Q: How does a small helical protein grip a surface where greasy methionines, isoleucines and aromatic rings lie among lysines and arginines? That is the problem posed by this site on a bacterial YgjP-like metallopeptidase domain-containing protein.

Target: MSNKEFKDRVLSWAKIINVNPKEIQIRKMKRKWASCSSNGRLSFNEELLCQSLEFIDYVIVHELLHLRYPTHNKMFKLMLDIYLKEAEKIK

Starting minibinder: MSEEEVKKLIKKKEEVLVEFLKEKLGMSDEEIEYFKEKIKKLAEEDGESPEEFEKMILDFYLAYIYSQSPELFEELRKKLEKVEQ

Structure prediction before any mutation:
Amino acid sequence: MSNKEFKDRVLSWAKIINVNPKEIQIRKMKRKWASCSSNGRLSFNEELLCQSLEFIDYVIVHELLHLRYPTHNKMFKLMLDIYLKEAEKIK
Amino acid sequence: MSEEEVKKLIKKKEEVLVEFLKEKLGMSDEEIEYFKEKIKKLAEEDGESPEEFEKMILDFYLAYIYSQSPELFEELRKKLEKVEQ
Repeated sequence: MSNKEFKDRVLSWAKIINVNPKEIQIRKMKRKWASCSSNGRLSFNEELLCQSLEFIDYVIVHELLHLRYPTHNKMFKLMLDIYLKEAEKIK
Repeated sequence: MSEEEVKKLIKKKEEVLVEFLKEKLGMSDEEIEYFKEKIKKLAEEDGESPEEFEKMILDFYLAYIYSQSPELFEELRKKLEKVEQ
């Protein structure tokens, strides 16, 4: 996946989730797949672009949700499960 | 935007979303109330204020509609854009 394709995918998910990241970076990272700064900058490990689409989407949705839910609370986990279609808990 | 204007916008969005859930997904009033109570419980357990409950309920409705049908979600998104204008 190219850098442009990846950024477009992040923006597409951002539109679905209804959040507005201020900046999207792709860079080398050593111990993380992604990070979210307090001012709304998302950074993604460039190695993520080589992973499966399922894992890419997991990381993208996870980081985008932090723009709305800063901690891994119950709402964060529910929303993550819904968007990734793992929503058995809703039923 | 003032606090009152934000509250009005949230209420308008909720009305659109509830109408959409009922007309497009066939949800009953009882099912919608069940989901609202479930979200309120989760928000209370997380220590959120009552003002955040309304926003979280909207987040849930959007996510739920997306999970059921991306096509219906796109139709909904267009309706919500009109509410914000």

A: It has to cover the nonpolar patches while leaving polar groups with partners or water. Every complex here is a model, and every binding outcome is a prediction drawn from it. Each variant edits the baseline, the best binder so far.

Q: Binder E45, on the second helix, packs against target K74 and forms a salt bridge with it. If we make E45W, do we lose predicted affinity?

A: Yes, it falls sharply, and the model cannot place the binder reliably. Tryptophan removes the charge that pairs with the lysine and adds bulk; either could be responsible.

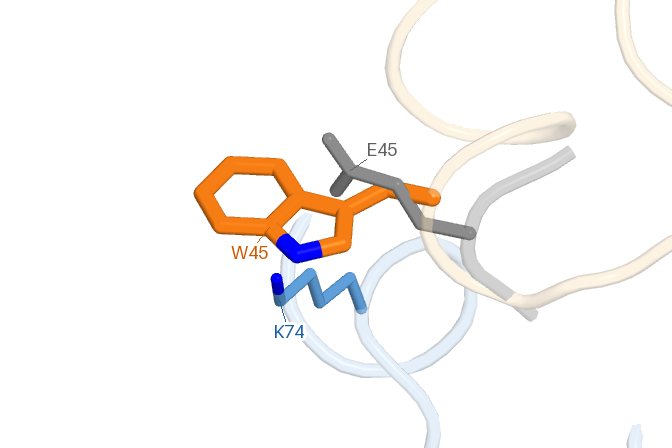
E45W beside target K74, with the old side chain gray, the new one orange and target residues blue. The close-ups each come from a single predicted structure, whose polar contacts are dashed; the text goes by what most predictions agree on, which may be fewer bonds.

Q: Consider L42F with D59I. L42 rests on target K74 and M75, while D59, on the third helix, pairs with target R68 and hydrogen-bonds to Y69. Does predicted binding rise, fall or hold?

A: It falls steeply, with no dependable pose. Isoleucine cannot make aspartate's polar bonds, and phenylalanine may crowd its site, but the blame cannot be divided.

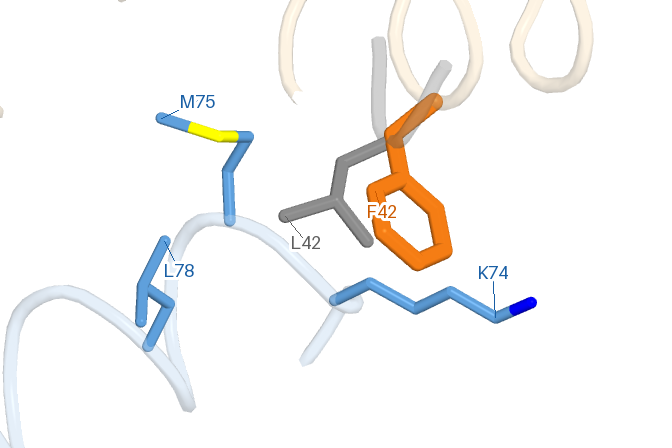
L42F overlaid on the baseline's pose, near target K74, M75 and L78.

Q: I39 lies against target M75, and A63 against target M79, I82 and Y83. I39L with A63E: keep or toss?

A: Toss; predicted binding is far worse and the placement uncertain. Glutamate would push a charge into a largely nonpolar patch, though the leucine may also hurt.

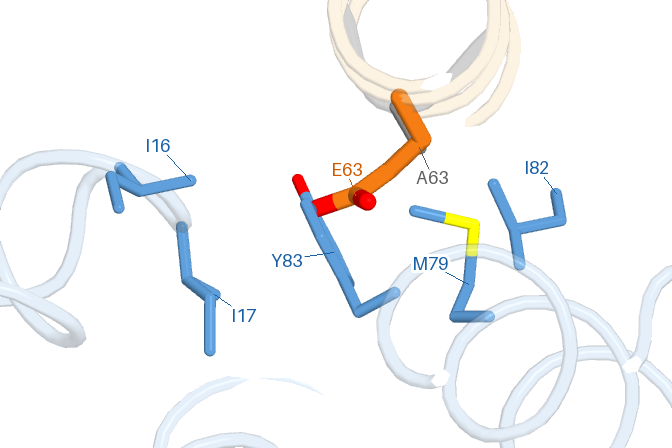
A63E overlaid on the baseline's pose, among target I16, I17, M79, I82 and Y83.

Q: If we pair I39L, again at target M75, with Y64W, where the tyrosine only grazes target I82, do we lose affinity?

A: Yes, predicted affinity drops heavily, and no convincing complex forms. I39L is common to both failures, which casts suspicion on leucine's shape, but it never appears alone.

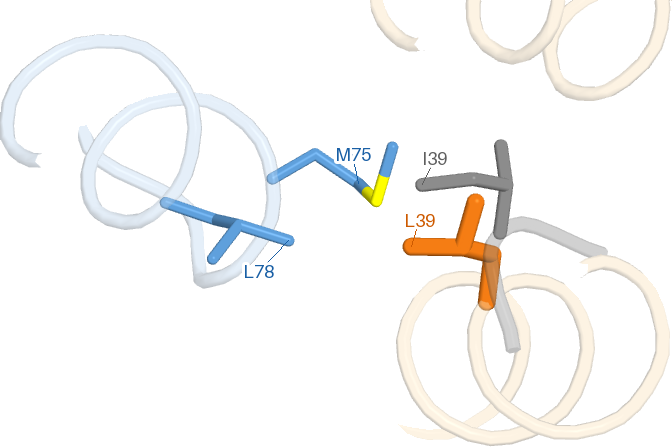
I39L near target M75 and L78.

Q: Consider D46V. D46 packs on target N73 and K74 and hydrogen-bonds to the backbone of K74 and M75. What happens to predicted binding?

A: It weakens, and the binder's position becomes uncertain. The aspartate probably caps exposed backbone NH groups at the start of a target helix, which valine cannot do.

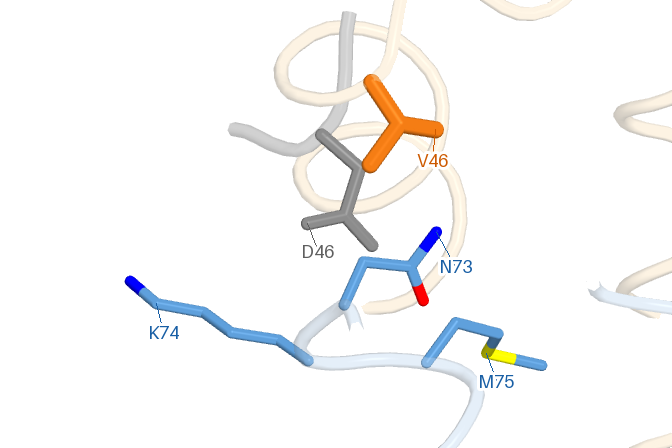
D46V beside target N73, K74 and M75.

Q: Loop residue E48 brushes target N73, and F73, on the binder's fourth helix, sits on target I16. E48F with F73W: keep or toss?

A: Keep; predicted binding improves, and both enter the baseline. F48 reaches target M75, while W73 covers K15 as well as I16. Either ring could help by burying more nonpolar surface.

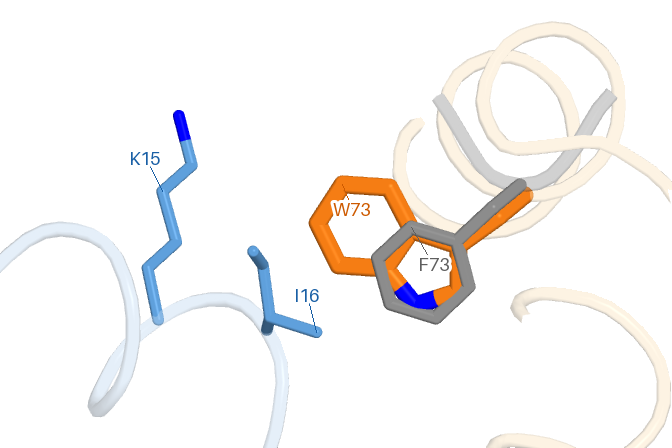
F73W next to target K15 and I16.

Q: If we make W73F, at target K15 and I16, along with I57L, which has no regular target partner, do we lose affinity?

A: No, predicted affinity is about level, and the baseline stands. F73 touches only I16, L57 stays off the interface, and F48 shifts from target M75 to N73. This suggests the earlier gain owes more to F48, unless I57L masks a loss.

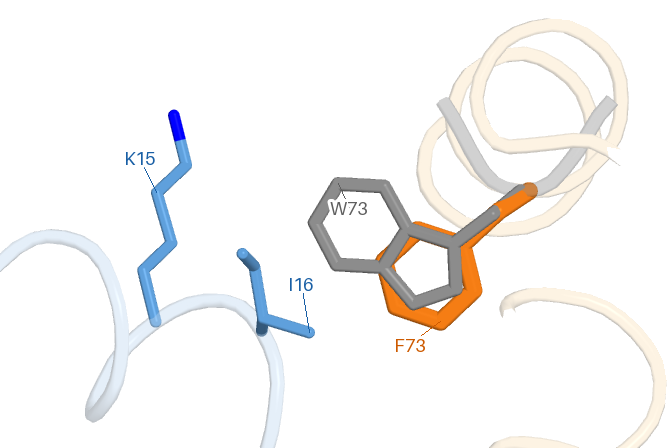
W73F next to target K15 and I16.

Q: Consider K38F. K38 leans on target K91 and hydrogen-bonds to its backbone. Is predicted binding raised, lowered or preserved?

A: Roughly preserved, so K38 stays. The ring packs on target I90, and binder L42 regains a contact with target M75. New packing may simply offset the lost hydrogen bond.

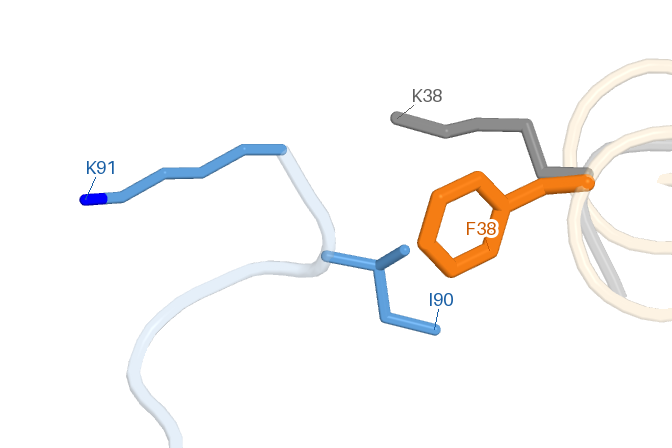
K38F near target I90 and K91.

Q: In the baseline, L42 packs only on target K74. L42I: keep or toss?

A: Keep; predicted binding improves, and I42 joins the baseline. It touches both K74 and M75. Branching nearer the backbone may fit them more snugly, since leucine's reaching M75 in the previous variant brings no net gain.

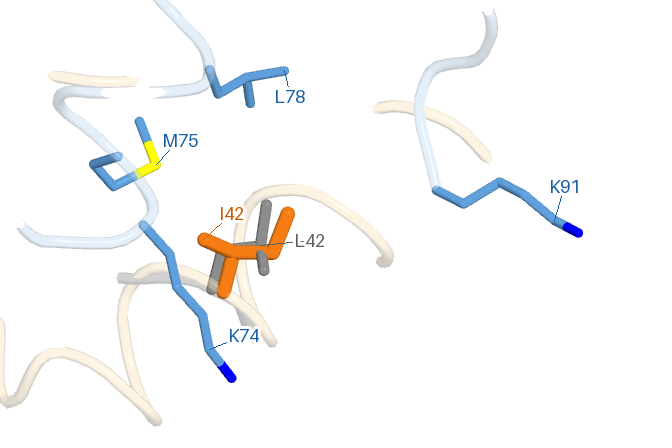
L42I with target K74, M75, L78 and K91.

Q: D46 holds the backbone of target K74 and M75, and Y66 lies against target W13, I16 and Y83. If we make D46E and Y66F, do we lose affinity?

A: Yes, predicted affinity falls. F66 keeps the same neighbors, but E46 bonds only to K74's backbone, and binder R77 leaves target K15. Glutamate may be too long for the cap, though the missing tyrosine hydroxyl could also matter.

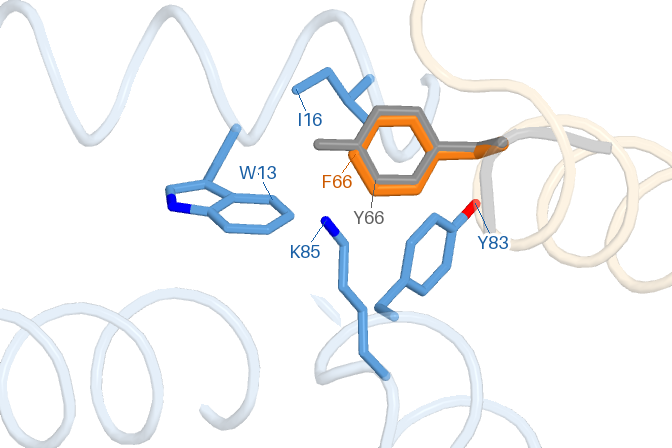
Y66F among target W13, I16, Y83 and K85.

Q: Consider D59W with W73Y. D59 engages target R68 and Y69, and W73 covers target K15 and I16. Which way does predicted binding go?

A: Far down, with no trustworthy pose. Since the similarly sized phenylalanine is tolerated at binder position 73, the likelier cause is trading D59's salt bridge and hydrogen bond for a bulky ring.

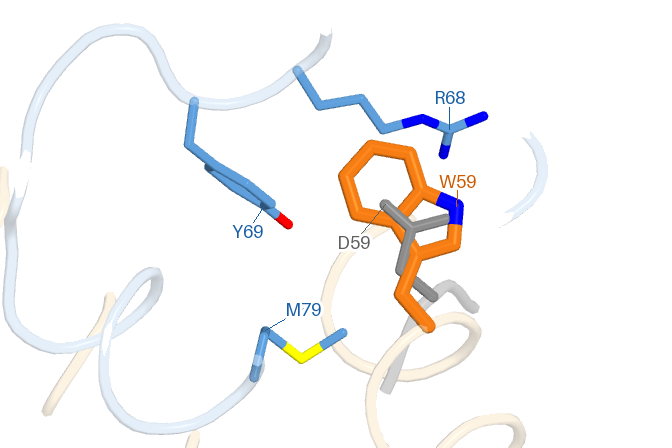
D59W beside target R68, Y69 and M79.

Q: L62, on the third helix, makes no lasting target contact. L62R: keep or toss?

A: Keep; predicted binding improves, and R62 is carried forward. It lands near target R68, a like charge that should repel it, so the contacts do not explain the gain.

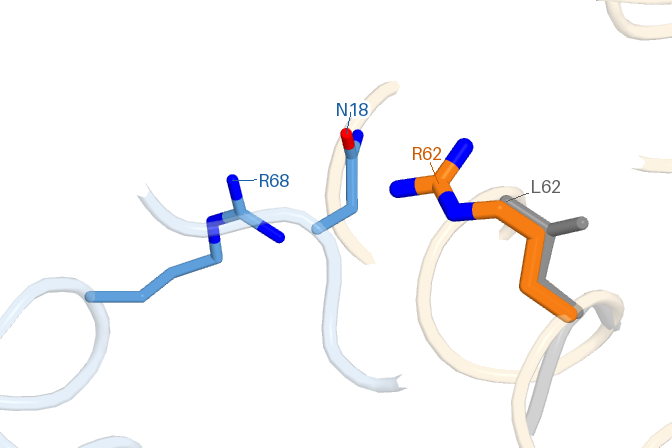
L62R near target N18 and R68.

Q: E31 has no steady partner, while M56 packs on target Y69 and M75. If we make E31K and M56S, do we lose affinity?

A: No, predicted affinity rises, and both are kept. S56 hydrogen-bonds to Y69 and still touches M75, while K31 makes no steady contact. Binder K38 gains contacts with target K89 and I90, and E45 packs on target K74. The smaller serine may let the surfaces settle together, but neither edit is isolated.

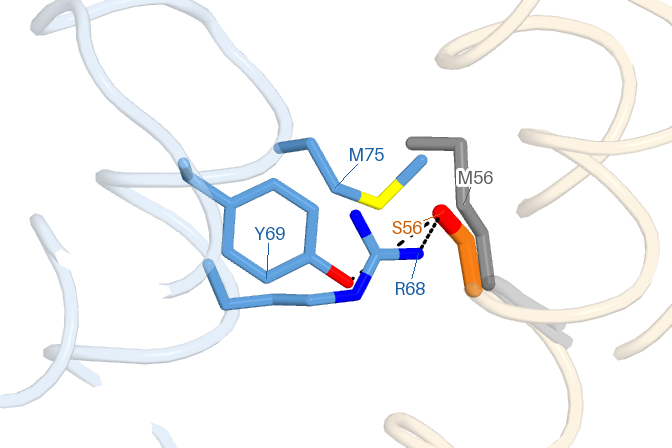
M56S with target R68, Y69 and M75.

Q: Consider L17M with W73H. L17, on the first helix, is off the interface, and W73 rests on target K15 and I16. How does predicted binding respond?

A: It rises, and both go into the baseline. H73 keeps the packing on I16 and adds a hydrogen bond to its backbone, although binder F35 loosens from target I90. That bond is a plausible cause, but M17, still away from the target, could act through the fold.

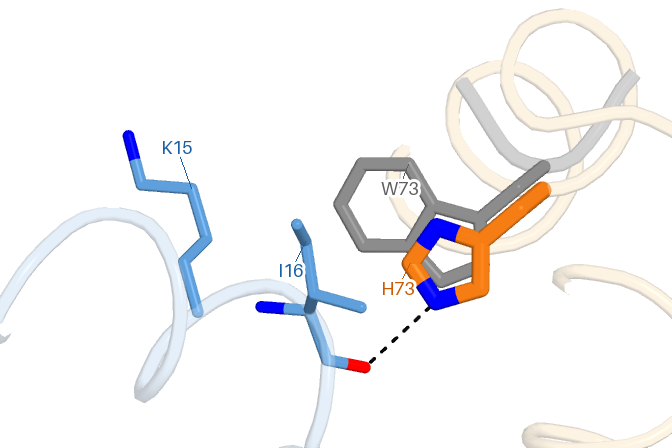
W73H next to target K15 and I16.

Q: K38 now just skims target K89 and I90, and I39 packs on target M75. K38V with I39V: keep or toss?

A: Either; predicted binding hardly moves, so the baseline is unchanged. V39 still meets M75 and V38 grazes I90, while binder F35 and F60 pick up target I90 and L78. Valine shares isoleucine's branching near the backbone, which may preserve the fit.

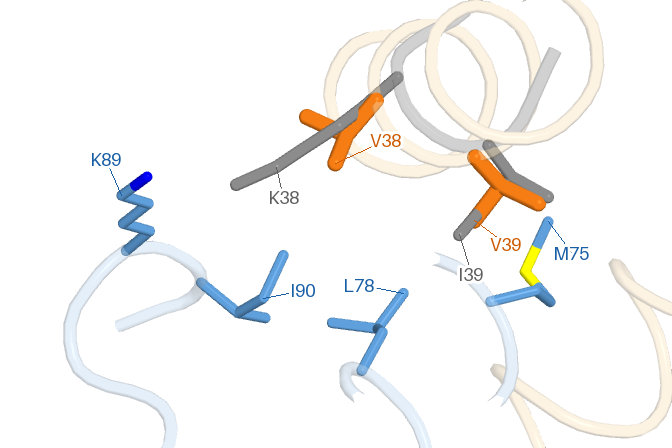
I39V and K38V with target M75, L78, K89 and I90.

Q: I39 touches target M75, and F48 now touches both target Y69 and M75. If we make I39S and F48H, do we lose affinity?

A: Yes, the predicted loss is large. S39 hardly reaches M75, H48 keeps only Y69, and binder S56 loses both its partners. Two more polar side chains probably leave the methionine poorly covered.

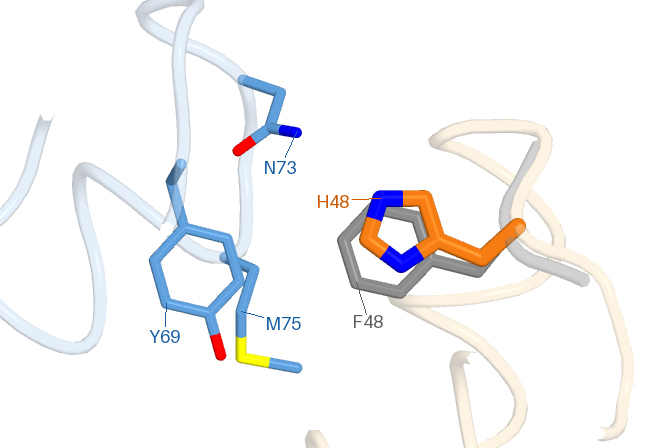
F48H near target Y69, N73 and M75.

Q: Consider K38S with I39R, replacing the light touch on target K89 and I90 and the packing on target M75. Is predicted binding raised, lowered or preserved?

A: Greatly lowered. Neither new residue holds a target contact. Binder A43 and D46 meet M75 instead, and S56 loses its grip. As position 38 tolerates other replacements, the likelier problem is a long, charged arginine in a nonpolar spot.

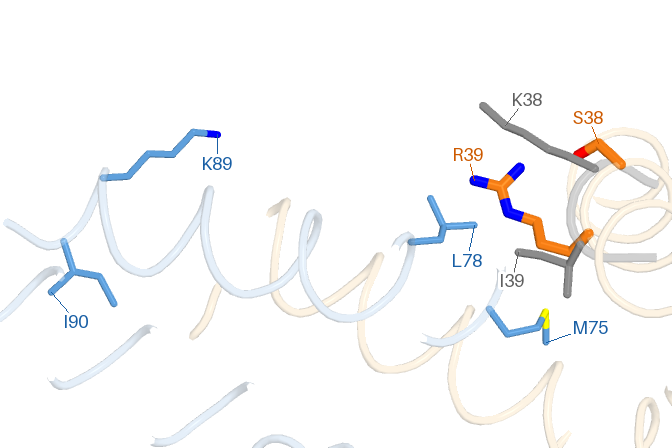
I39R and K38S with target M75, L78, K89 and I90.

Q: F35 grazes target I90, while S56 bonds to target Y69 and touches M75. F35R with S56E: keep or toss?

A: Toss; predicted binding worsens. R35 packs on target I90 and K91 and bonds to their backbone. E56 bonds to Y69 but leaves M75, and binder D59 loses its hold on target Y69 and M79. The glutamate may displace that neighboring acid, at a cost the new contacts do not repay.

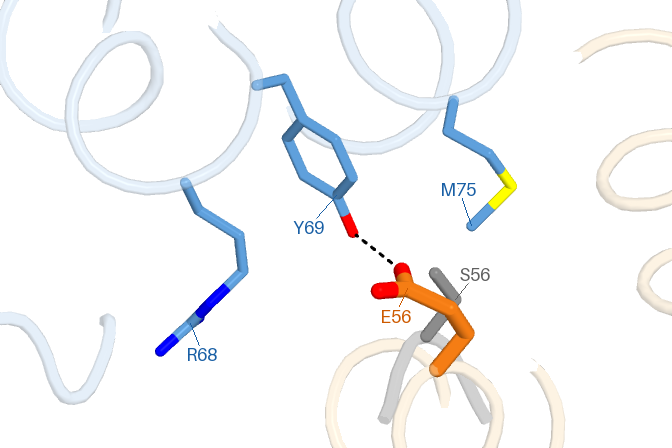
S56E with target R68, Y69 and M75.

Q: K31 sits at the fringe of target K91, and Y64 lightly touches target I82 and I90. If we make K31E and Y64V, do we lose affinity?

A: Yes, predicted affinity falls. E31 has no steady contact, and V64 only brushes I82. Such faint contacts explain little; the tyrosine may support the binder's own packing, or the charge reversal may matter.

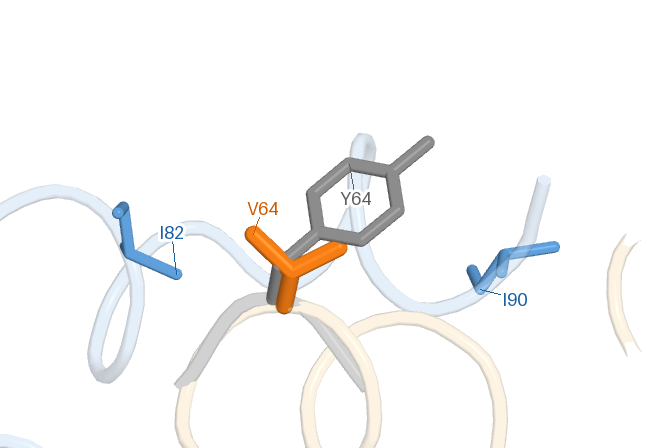
Y64V near target I82 and I90.

Q: Which design comes out best overall?

A: The baseline carrying L17M, E31K, L42I, E48F, M56S, L62R and F73H. It is predicted to bind far better than the start, with a confidently modeled interface in which R62 packs on target N18.

Final binder: MSEEEVKKLIKKKEEVMVEFLKEKLGMSDEKIEYFKEKIKKIAEEDGFSPEEFEKSILDFYRAYIYSQSPELHEELRKKLEKVEQ

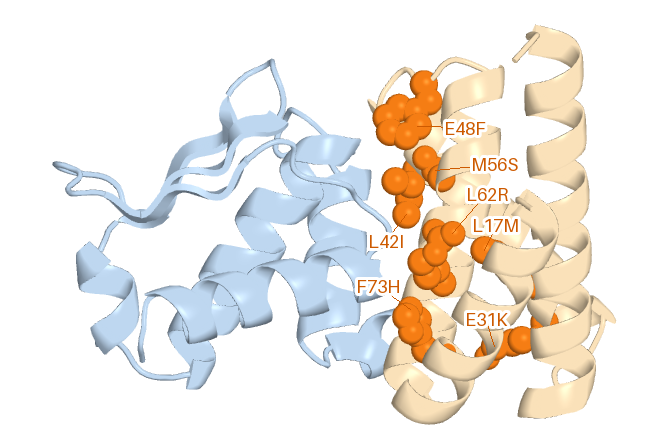
The whole final complex, with the target pale blue, the binder pale orange and side chains that differ from the start as orange spheres.

Q: What does this target want from a binder?

A: The predictions favor nonpolar cover around target M75: isoleucine or valine at binder position 39, isoleucine at 42 and phenylalanine at 48. Beside it they favor well-placed acids, with E45 pairing with target K74, the short D46 holding the backbone of K74 and M75, and D59 engaging target R68 and Y69. A small serine at 56 also bonds to Y69.

Farther along, the best model sets binder F60 and a small A63 against target I82, Y66 against target W13, I16 and Y83, and H73 against I16 and its backbone. Arginine is favored at 62 for unclear reasons, while 38 is permissive.

The predictions argue against replacing the acids with hydrophobic residues, putting polar side chains or perhaps leucine at 39, and adding acids at 56 or 63. Many of these preferences rest on paired edits, so they are less certain than those for E45, D46, I42 and R62, each of which has a single-edit comparison behind it.